Interviewer: The target is the addiction module toxin RelE: MNTVVELPEFIKRASKLLDDTERERLIMYLATNPLAGVLLRGTGGIRKLRWKRQNAGKSSGVRVIYYYHDSRYPLFLLTLFGKSEKTNISPAERSILAKLTKILLEEYQQRQ

The starting nanobody, numbered sequentially along its chain, is: EVQLVESGGGLVQAGGSLRLSCVASGIDYLSEFMAWYRQPPGNERDWVATIYGRRTLYADSVKGRFTVSRDNAKNTLYLQMNSLEPEDTATYYCWDFSEMIWGQGTLVTVSS

Computed backbone of the complex, before any changes:
Amino acid sequence: MNTVVELPEFIKRASKLLDDTERERLIMYLATNPLAGVLLRGTGGIRKLRWKRQNAGKSSGVRVIYYYHDSRYPLFLLTLFGKSEKTNISPAERSILAKLTKILLEEYQQRQ
Amino acid sequence: EVQLVESGGGLVQAGGSLRLSCVASGIDYLSEFMAWYRQPPGNERDWVATIYGRRTLYADSVKGRFTVSRDNAKNTLYLQMNSLEPEDTATYYCWDFSEMIWGQGTLVTVSS
């Protein structure tokens, strides 16, 4: 089971889109299933996961953007989007996100 | 609605300096994760610099000459460009992670 780290943008958006119970379920699911999301090519390991909200009874869910390198590092929850929000991450944006993954790994290594 | 507006571009002689600004509106504060990109005439967009919290990264071609900084009180991201070269001629764009949006760009022309 992997340690999970929530980035500020994930915390902000999760407080609006998920209740505490759903947030805990999501975190536990990814901590045990880090490869569940679809890999976004060109990002160095960022994945997108569709997550259905159980307590809402809705067909729509959220899309969780997270970074998982391997078991030596935390799983980083980067952000999430509702169904009507941005879903398309362009090649230029994927390149920028790859810089973020580099920073996250280096920052974690420095604190160990 | 969140908008990014770049300014400070212009014509400058090689060896000169410019300071670009990216002003964010529609949010209370800048995202932790922002970047500068540039598009040279007739070429693809190139990454220039990334800021995440207090961490900064620079492309090798600008390292030591360009400095990214922020003023959260003014919701403004800056790019200080020193020792400018003709190869730095491009339209410069800022990017914000929270909404994954680009500004409209500001043109920098460096003459020899």
């Amino acid at each position: 089971m992997n340690t999970v780290v929530e980035l500020p943008e994930f915390i902000k958006r999760a407080s609006k889109l998920l209740d505490d119970t759903e947030r805990e379920r999501l975190i536990m699911y990814l901590a045990t299933n880090p490869l569940a999301g679809v890999l976004l090519r060109g990002t160095g390991g960022i994945r997108k996961l569709r997550w259905k909200r159980q307590n809402a009874g809705k067909s729509s869910g959220v899309r969780v953007i997270y970074y998982y390198h391997d078991s030596r590092y935390p799983l980083f929850l980067l952000t999430l989007f509702g169904k009507s929000e941005k879903t398309n991450i362009s090649p230029a944006e994927r390149s920028i996100l790859a810089k973020l993954t580099k920073i996250l790994l280096e920052e974690y290594q420095q604190r160990q | 609605e969140v908008q990014l507006v770049e300014s400070g571009g212009g014509l400058v002689q090689a060896g000169g300096s410019l300071r670009l600004s990216c002003v964010a509106s529609g949010i209370d504060y800048l995202s932790e994760f922002m970047a500068w990109y540039r598009q040279p005439p007739g070429n693809e967009r190139d990454w220039v610099a990334t800021i995440y919290g207090r961490r900064t990264l620079y492309a090798d071609s600008v390292k030591g000459r360009f400095t990214v900084s922020r003023d959260n009180a003014k919701n403004t991201l800056y790019l200080q460009m020193n020792s400018l070269e003709p190869e730095d001629t491009a339209t410069y764009y800022c990017w914000d992670f929270s909404e994954m949006i680009w500004g409209q760009g500001t043109l920098v022309t460096v003459s020899s």

Designer: Every structure and binding effect discussed here is a computational prediction, not a measurement.

Interviewer: I'm curious whether p.Leu57Tyr, in CDR2, leaves the target more firmly bound than the starting design does.

Designer: No, predicted binding is about as firm, so the start remains the incumbent. Leucine rests against the target's Lys99 and Ile103, while tyrosine reaches only Ile103. Contacts elsewhere come and go without net benefit.

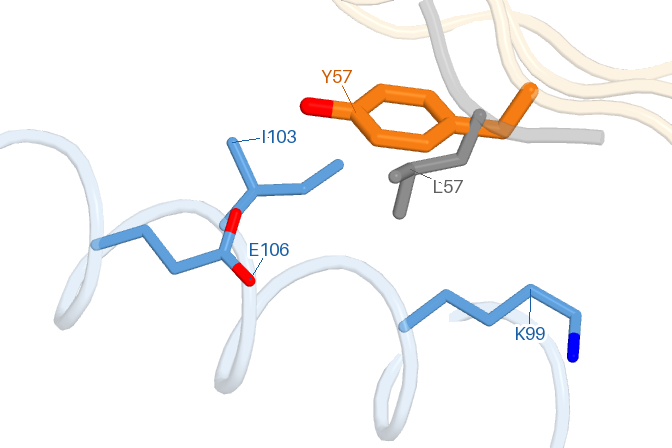
The p.Leu57Tyr site near Lys99, Ile103 and Glu106, with the old side chain gray, the new one orange and target residues blue. In every panel, a dashed line is a polar contact in that particular model; some don't hold up in repeat predictions, and the text doesn't count them.

Interviewer: Does p.Phe97Trp, in CDR3, reduce predicted affinity?

Designer: Yes, it does. Both rings lie against the target's Glu9, Leu78, Thr79 and Leu97, although binder Tyr52 loses target Leu104. The larger ring finds no new partners and may crowd the site.

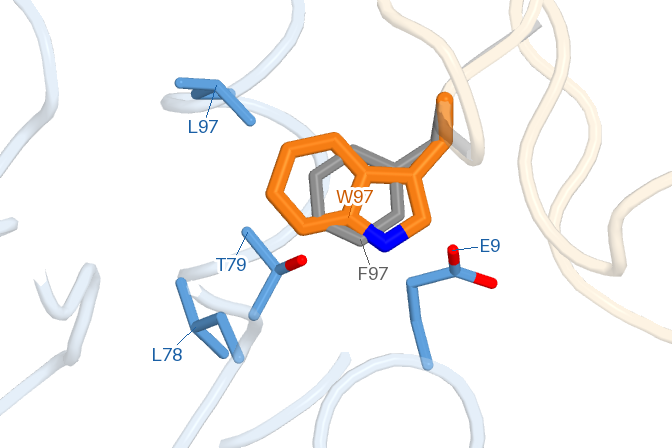
Binder p.Phe97Trp with target Glu9, Leu78, Thr79 and Leu97.

Interviewer: Is the p.Arg55Lys variant, in CDR2, predicted to strengthen or weaken binding?

Designer: Neither, so the incumbent stays. Lysine keeps arginine's positive charge and its contacts with the target's Ile103 and Glu107. An added hydrogen bond to target Gln110 brings no evident gain.

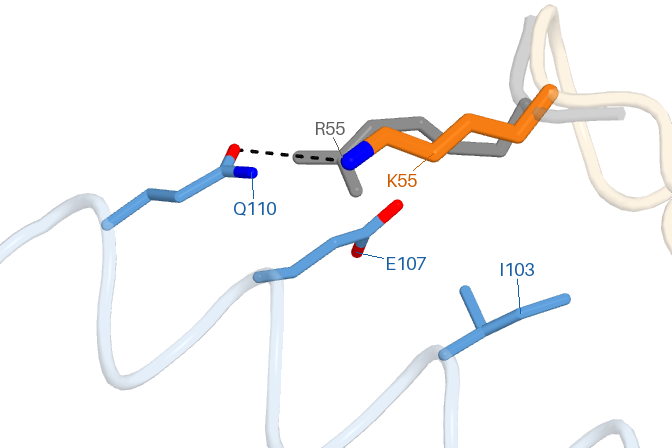
Binder p.Arg55Lys with target Ile103, Glu107 and Gln110.

Interviewer: Do p.Asp28Glu and p.Glu32Asp, both in CDR1, give a firmer hold?

Designer: Yes, the prediction is firmer, and this becomes the incumbent. Position 28 has no lasting contact either way, and position 32 only grazes target Pro8. Elsewhere, binder Tyr29 settles against target Lys12, binder Ser98 hydrogen-bonds to target Glu9, and binder Met100 forms a backbone hydrogen bond with target Lys86. The benefit may be indirect, and neither mutation can be credited alone.

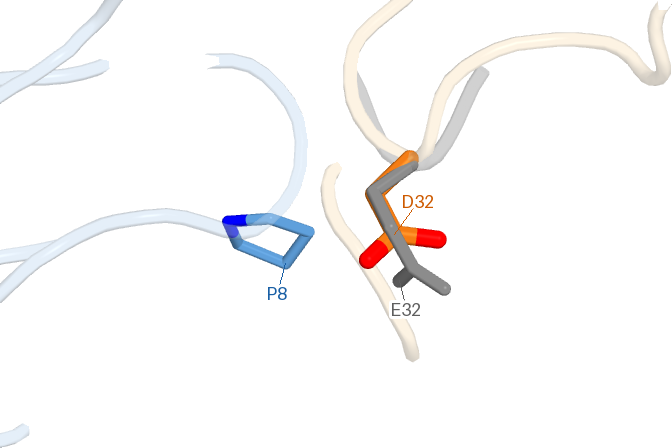
Binder p.Glu32Asp with target Pro8.

Interviewer: Does pairing p.Leu57Ile with p.Met100Ile, in CDR3, lower affinity?

Designer: Yes, modelled affinity falls. Binder Ile57 only brushes target Ile103. Binder Ile100 keeps the target's Phe81 and Lys86 and gains Glu93, but loses Ile89, Leu97 and the backbone bond to Lys86. Flexible methionine may fit this patch better than a branched side chain, though either mutation could be responsible.

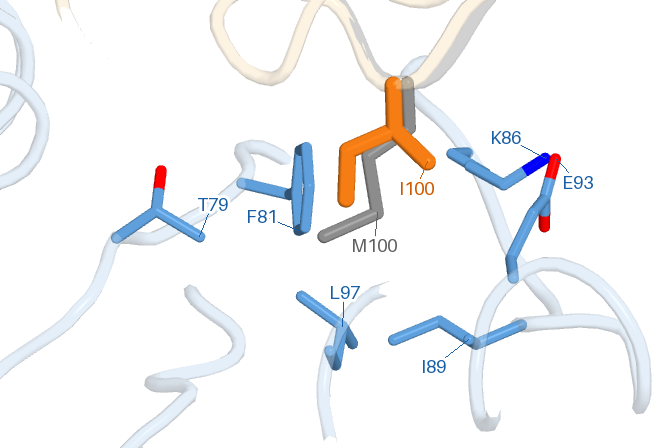
Binder p.Met100Ile with target Phe81, Lys86, Ile89, Glu93 and Leu97.

Interviewer: Which way do p.Tyr29Thr and p.Ser98Ala move binding?

Designer: They are predicted to weaken it. Threonine gives up tyrosine's packing and hydrogen bond with target Lys12. Alanine keeps the backbone bond to target Arg13 but has no hydroxyl to offer target Glu9. Either loss could matter.

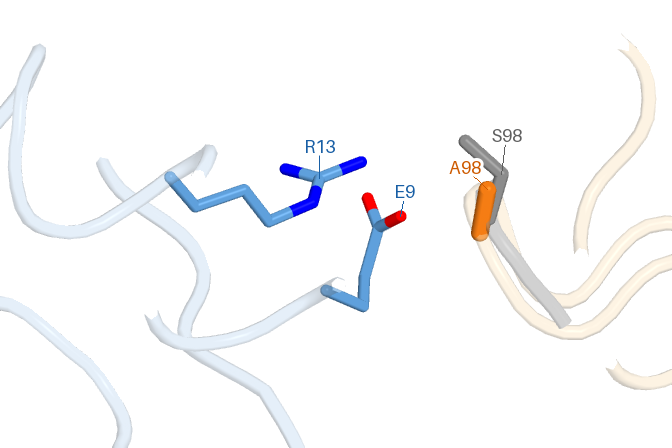
Binder p.Ser98Ala with target Glu9 and Arg13.

Interviewer: Is the target held more firmly with p.Phe97Thr and p.Glu99Trp?

Designer: No, far less firmly in the prediction. Little threonine abandons most of phenylalanine's packing, just skimming the target's Thr79 and Leu100. Tryptophan lies against target Arg13 but cannot replace glutamate's salt bridge. The variant thus sacrifices nonpolar contact and a charge pair together.

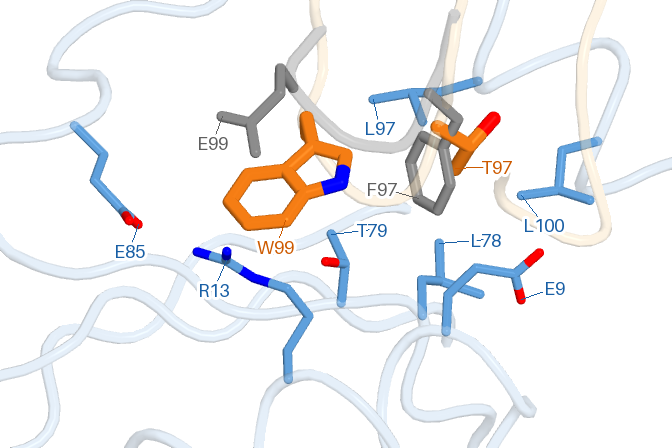
Binder p.Phe97Thr and p.Glu99Trp with target Glu9, Arg13, Leu78, Thr79, Leu97 and Leu100.

Interviewer: Does p.Phe97Leu cost any affinity?

Designer: No, it raises predicted affinity and becomes the incumbent. Leucine keeps the target's Glu9 and adds Leu100, while leaving Leu78, Thr79 and Leu97. In CDR1, Ser31 now touches target Glu9, and Tyr29 and Asp32 gain backbone bonds to target Lys12 and Glu9, respectively. A compact nonpolar side chain may let that loop settle closer.

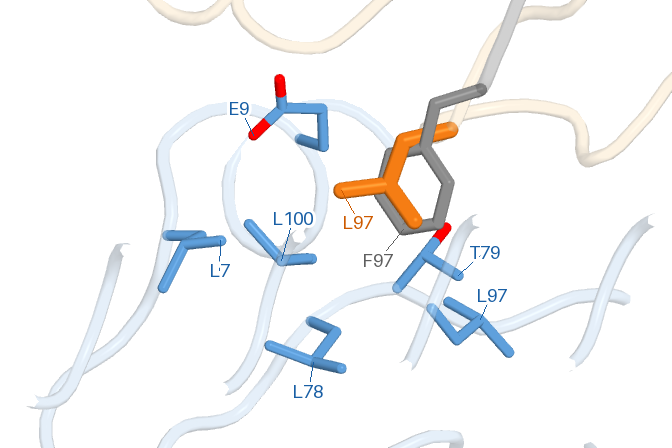
Binder p.Phe97Leu with target Glu9, Leu78, Thr79, Leu97 and Leu100.

Interviewer: Should p.Asp32Gly with p.Tyr52Thr, in CDR2, strengthen or weaken binding?

Designer: The pair is predicted to weaken it. Glycine removes a negative charge near target Glu9, but the backbone bond to that residue goes too, as does binder Tyr29's packing against target Lys12. Threonine still touches target Ile103. Glycine might loosen CDR1, though its effect isn't isolated.

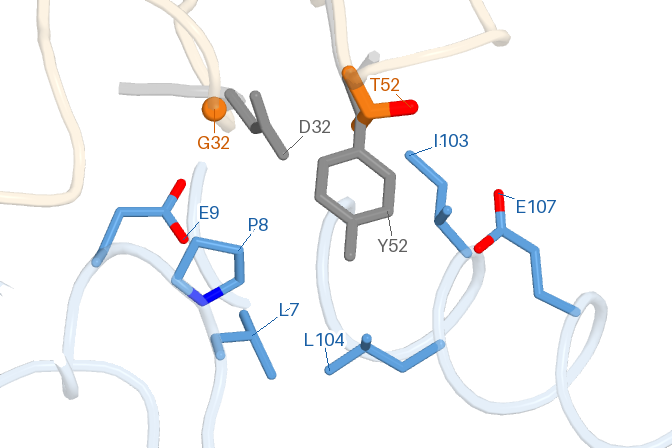
Binder p.Tyr52Thr and p.Asp32Gly with target Pro8, Glu9, Ile103, Leu104 and Glu107.

Interviewer: I wonder whether p.Glu28Pro gives a firmer grip than the incumbent.

Designer: No, the computed grip is much the same, and the incumbent stays. Neither residue makes lasting contact with the target, which probably explains the tolerance.

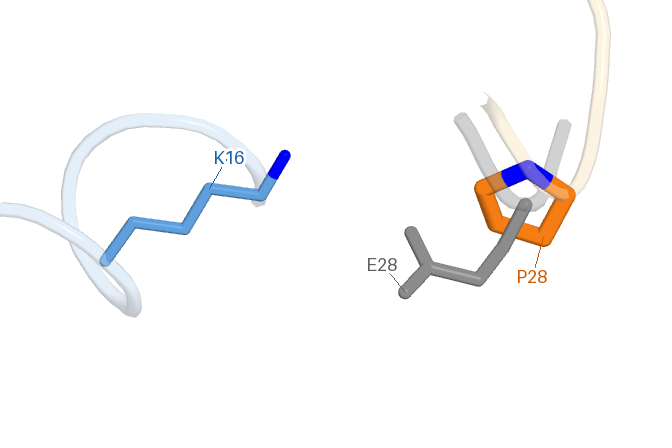
Binder p.Glu28Pro with target Lys16.

Interviewer: Does p.Tyr29Asp reduce affinity?

Designer: No, predicted affinity holds level, and the mutation isn't kept. The ring's packing against target Lys12 disappears, but the backbone bond survives. That bond may matter more than the ring, or aspartate's charge may compensate near lysine.

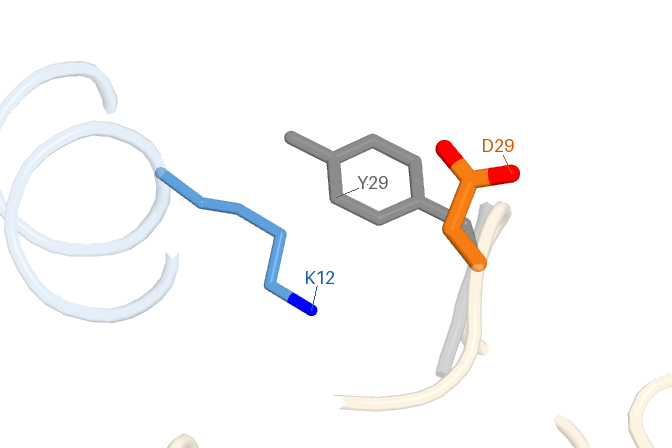
Binder p.Tyr29Asp with target Lys12.

Interviewer: Is p.Tyr52Trp expected to strengthen or weaken binding?

Designer: Neither, so the incumbent stands. Tryptophan extends the contact from target Ile103 to Leu104 and Glu107. However, binder Tyr37 loses target Ala92 and binder Arg55 loses target Ile103, so gains and losses may cancel.

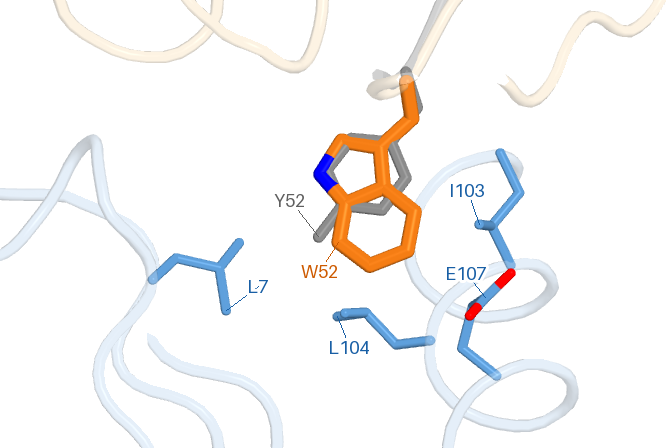
Binder p.Tyr52Trp with target Ile103, Leu104 and Glu107.

Interviewer: Does p.Arg55Met leave the target more firmly bound?

Designer: No, less firmly by prediction. In the incumbent, arginine forms salt bridges with the target's Glu106 and Glu107. Methionine preserves the packing against target Ile103 but neither bridge. Since lysine was tolerated earlier, positive charge seems to be what counts.

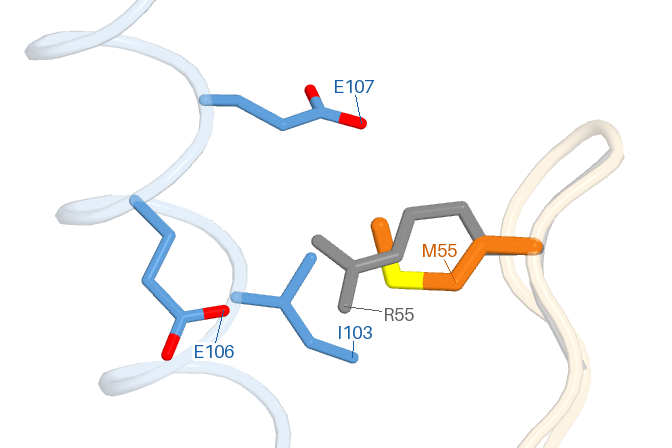
Binder p.Arg55Met with target Ile103, Glu106 and Glu107.

Interviewer: Does p.Leu97Tyr lower affinity?

Designer: Yes, predicted affinity drops sharply. Tyrosine keeps the target's Glu9 and Leu100, adds Leu78 and Leu97, and hydrogen-bonds to Leu78's backbone. Yet binder Tyr29 and Ser31 lose their hold on target Lys12 and Glu9. As with phenylalanine and tryptophan, a ring here may improve local packing at CDR1's expense.

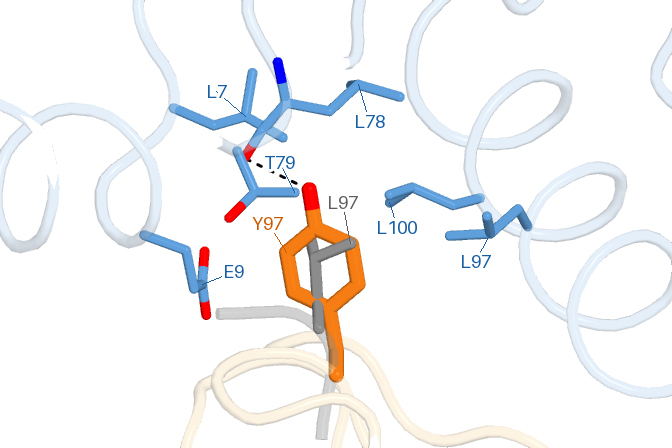
Binder p.Leu97Tyr with target Glu9, Leu78, Leu97 and Leu100.

Interviewer: What is the expected effect of p.Phe33Tyr, in CDR1, with p.Leu57Ser?

Designer: Stronger predicted binding, making this the incumbent. Tyrosine retains phenylalanine's backbone bond to target Glu9 and its packing against target Ile96 and Leu100, and adds hydrogen bonds to the backbone of both. Serine lets go of target Ile103. The new hydroxyl is a plausible source of the gain, but the mutations arrive together.

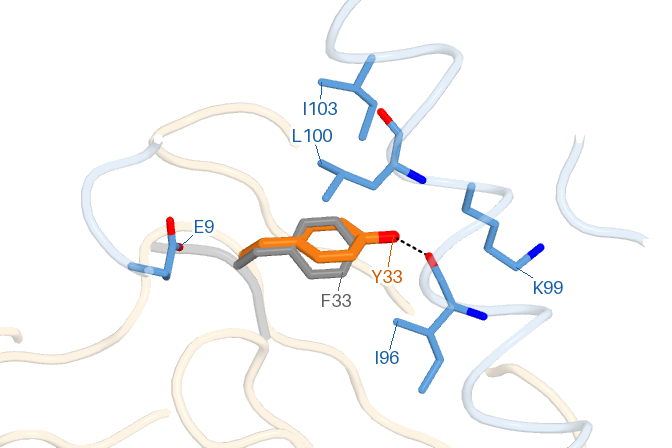
Binder p.Phe33Tyr with target Glu9, Ile96 and Leu100.

Interviewer: Do p.Arg55Lys and p.Trp95Val, in CDR3, tighten the hold?

Designer: No, the modelled hold is far weaker, and the binder shifts on the target. Valine keeps target Ile96 but loses tryptophan's packing and hydrogen bond with target Glu93. Lysine loses both salt bridges and target Ile103, only grazing Gln110. Lysine alone was neutral, which casts suspicion on valine, though that was in an earlier design.

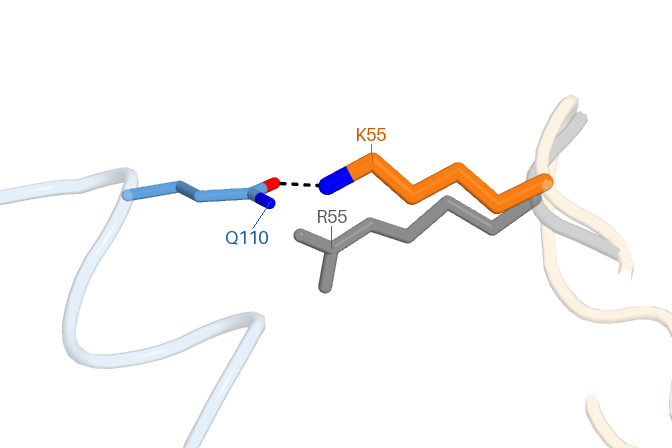
Binder p.Arg55Lys with target Gln110, the old binder laid onto the new pose.

Interviewer: Does combining p.Tyr29His and p.Tyr33Leu reduce affinity?

Designer: Yes, greatly, according to the prediction. Histidine scarcely reaches target Lys12. Leucine keeps the backbone bond to target Glu9 and still touches target Leu100, but loses the Ile96 packing and both hydrogen bonds to that helix. Two CDR1 footholds suffer at once, so the blame can't be divided.

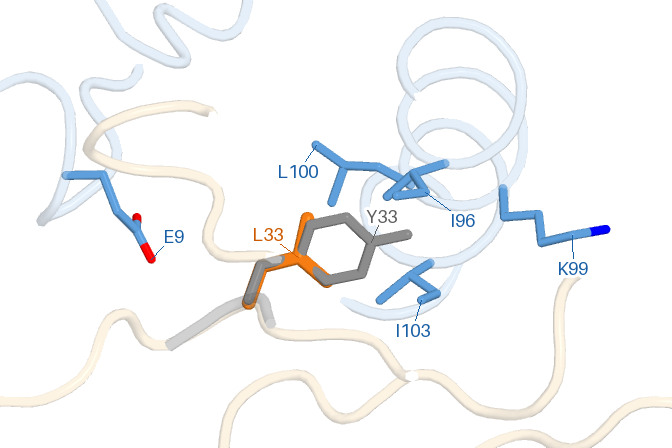
Binder p.Tyr33Leu with target Glu9, Ile96 and Leu100.

Interviewer: Is p.Tyr33His predicted to strengthen or weaken binding?

Designer: To weaken it greatly. Histidine keeps the target's Glu9 and Leu100 but loses the Ile96 packing and both hydrogen bonds to the helix, while binder Arg55 loses its bridge to target Glu106. This single mutation suggests that tyrosine's reach matters, and that a shorter polar ring can't substitute.

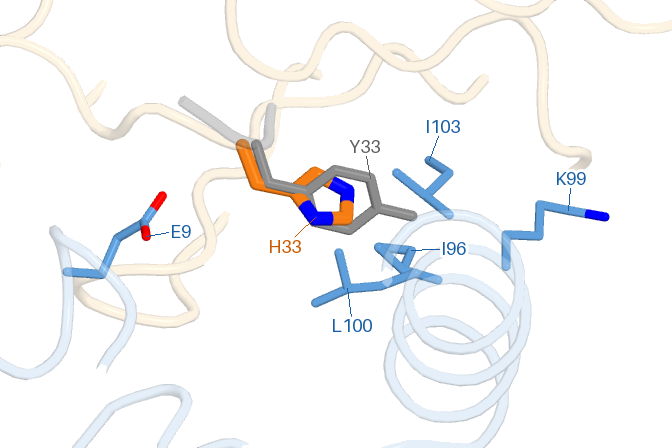
Binder p.Tyr33His with target Glu9, Ile96 and Leu100.

Interviewer: Which design is best overall?

Designer: The one carrying p.Asp28Glu, p.Glu32Asp, p.Phe33Tyr, p.Leu57Ser and p.Phe97Leu. It has a confidently modelled interface and is predicted to bind far better than the start: EVQLVESGGGLVQAGGSLRLSCVASGIEYLSDYMAWYRQPPGNERDWVATIYGRRTSYADSVKGRFTVSRDNAKNTLYLQMNSLEPEDTATYYCWDLSEMIWGQGTLVTVSS

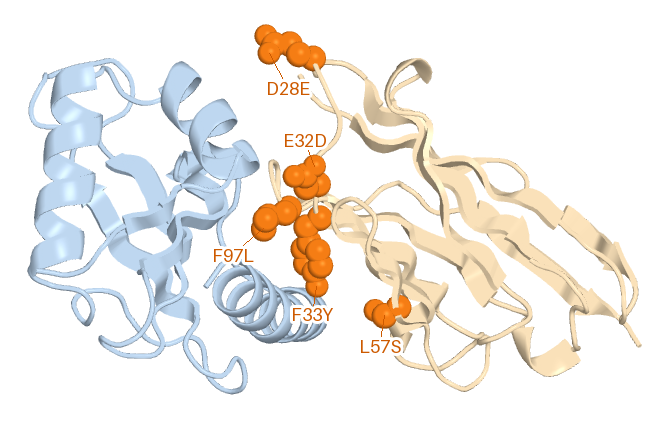
The whole final complex, with the target pale blue, the binder pale orange and side chains that differ from the start as orange spheres.

Interviewer: What does this target want from a binder?

Designer: The predictions favor aromatic cover along the target helix running from Ala92 to Glu107. Binder Tyr33 packs and hydrogen-bonds at Ile96 and Leu100, and binder Trp95 does both at Glu93. The binder's Tyr37, Trp47 and Trp102, never varied, also line that helix, as does a tyrosine or tryptophan at binder position 52.

They favor complementary charges too: a positive residue at binder 55 facing target Glu106 and Glu107, and probably binder Glu99 facing target Arg13. Binder position 97 does best with leucine, which seems to leave CDR1 room for backbone bonds to target Glu9 and Lys12. Binder Met100 appears to suit the patch around target Phe81 and Ile89, while binder positions 28 and 57 look more forgiving.

The changes to avoid are rings at binder 97, shorter side chains at 33, an uncharged residue at 55 and probably a small one at 95. Extra contact at one position is not enough if the binder loses its footing elsewhere.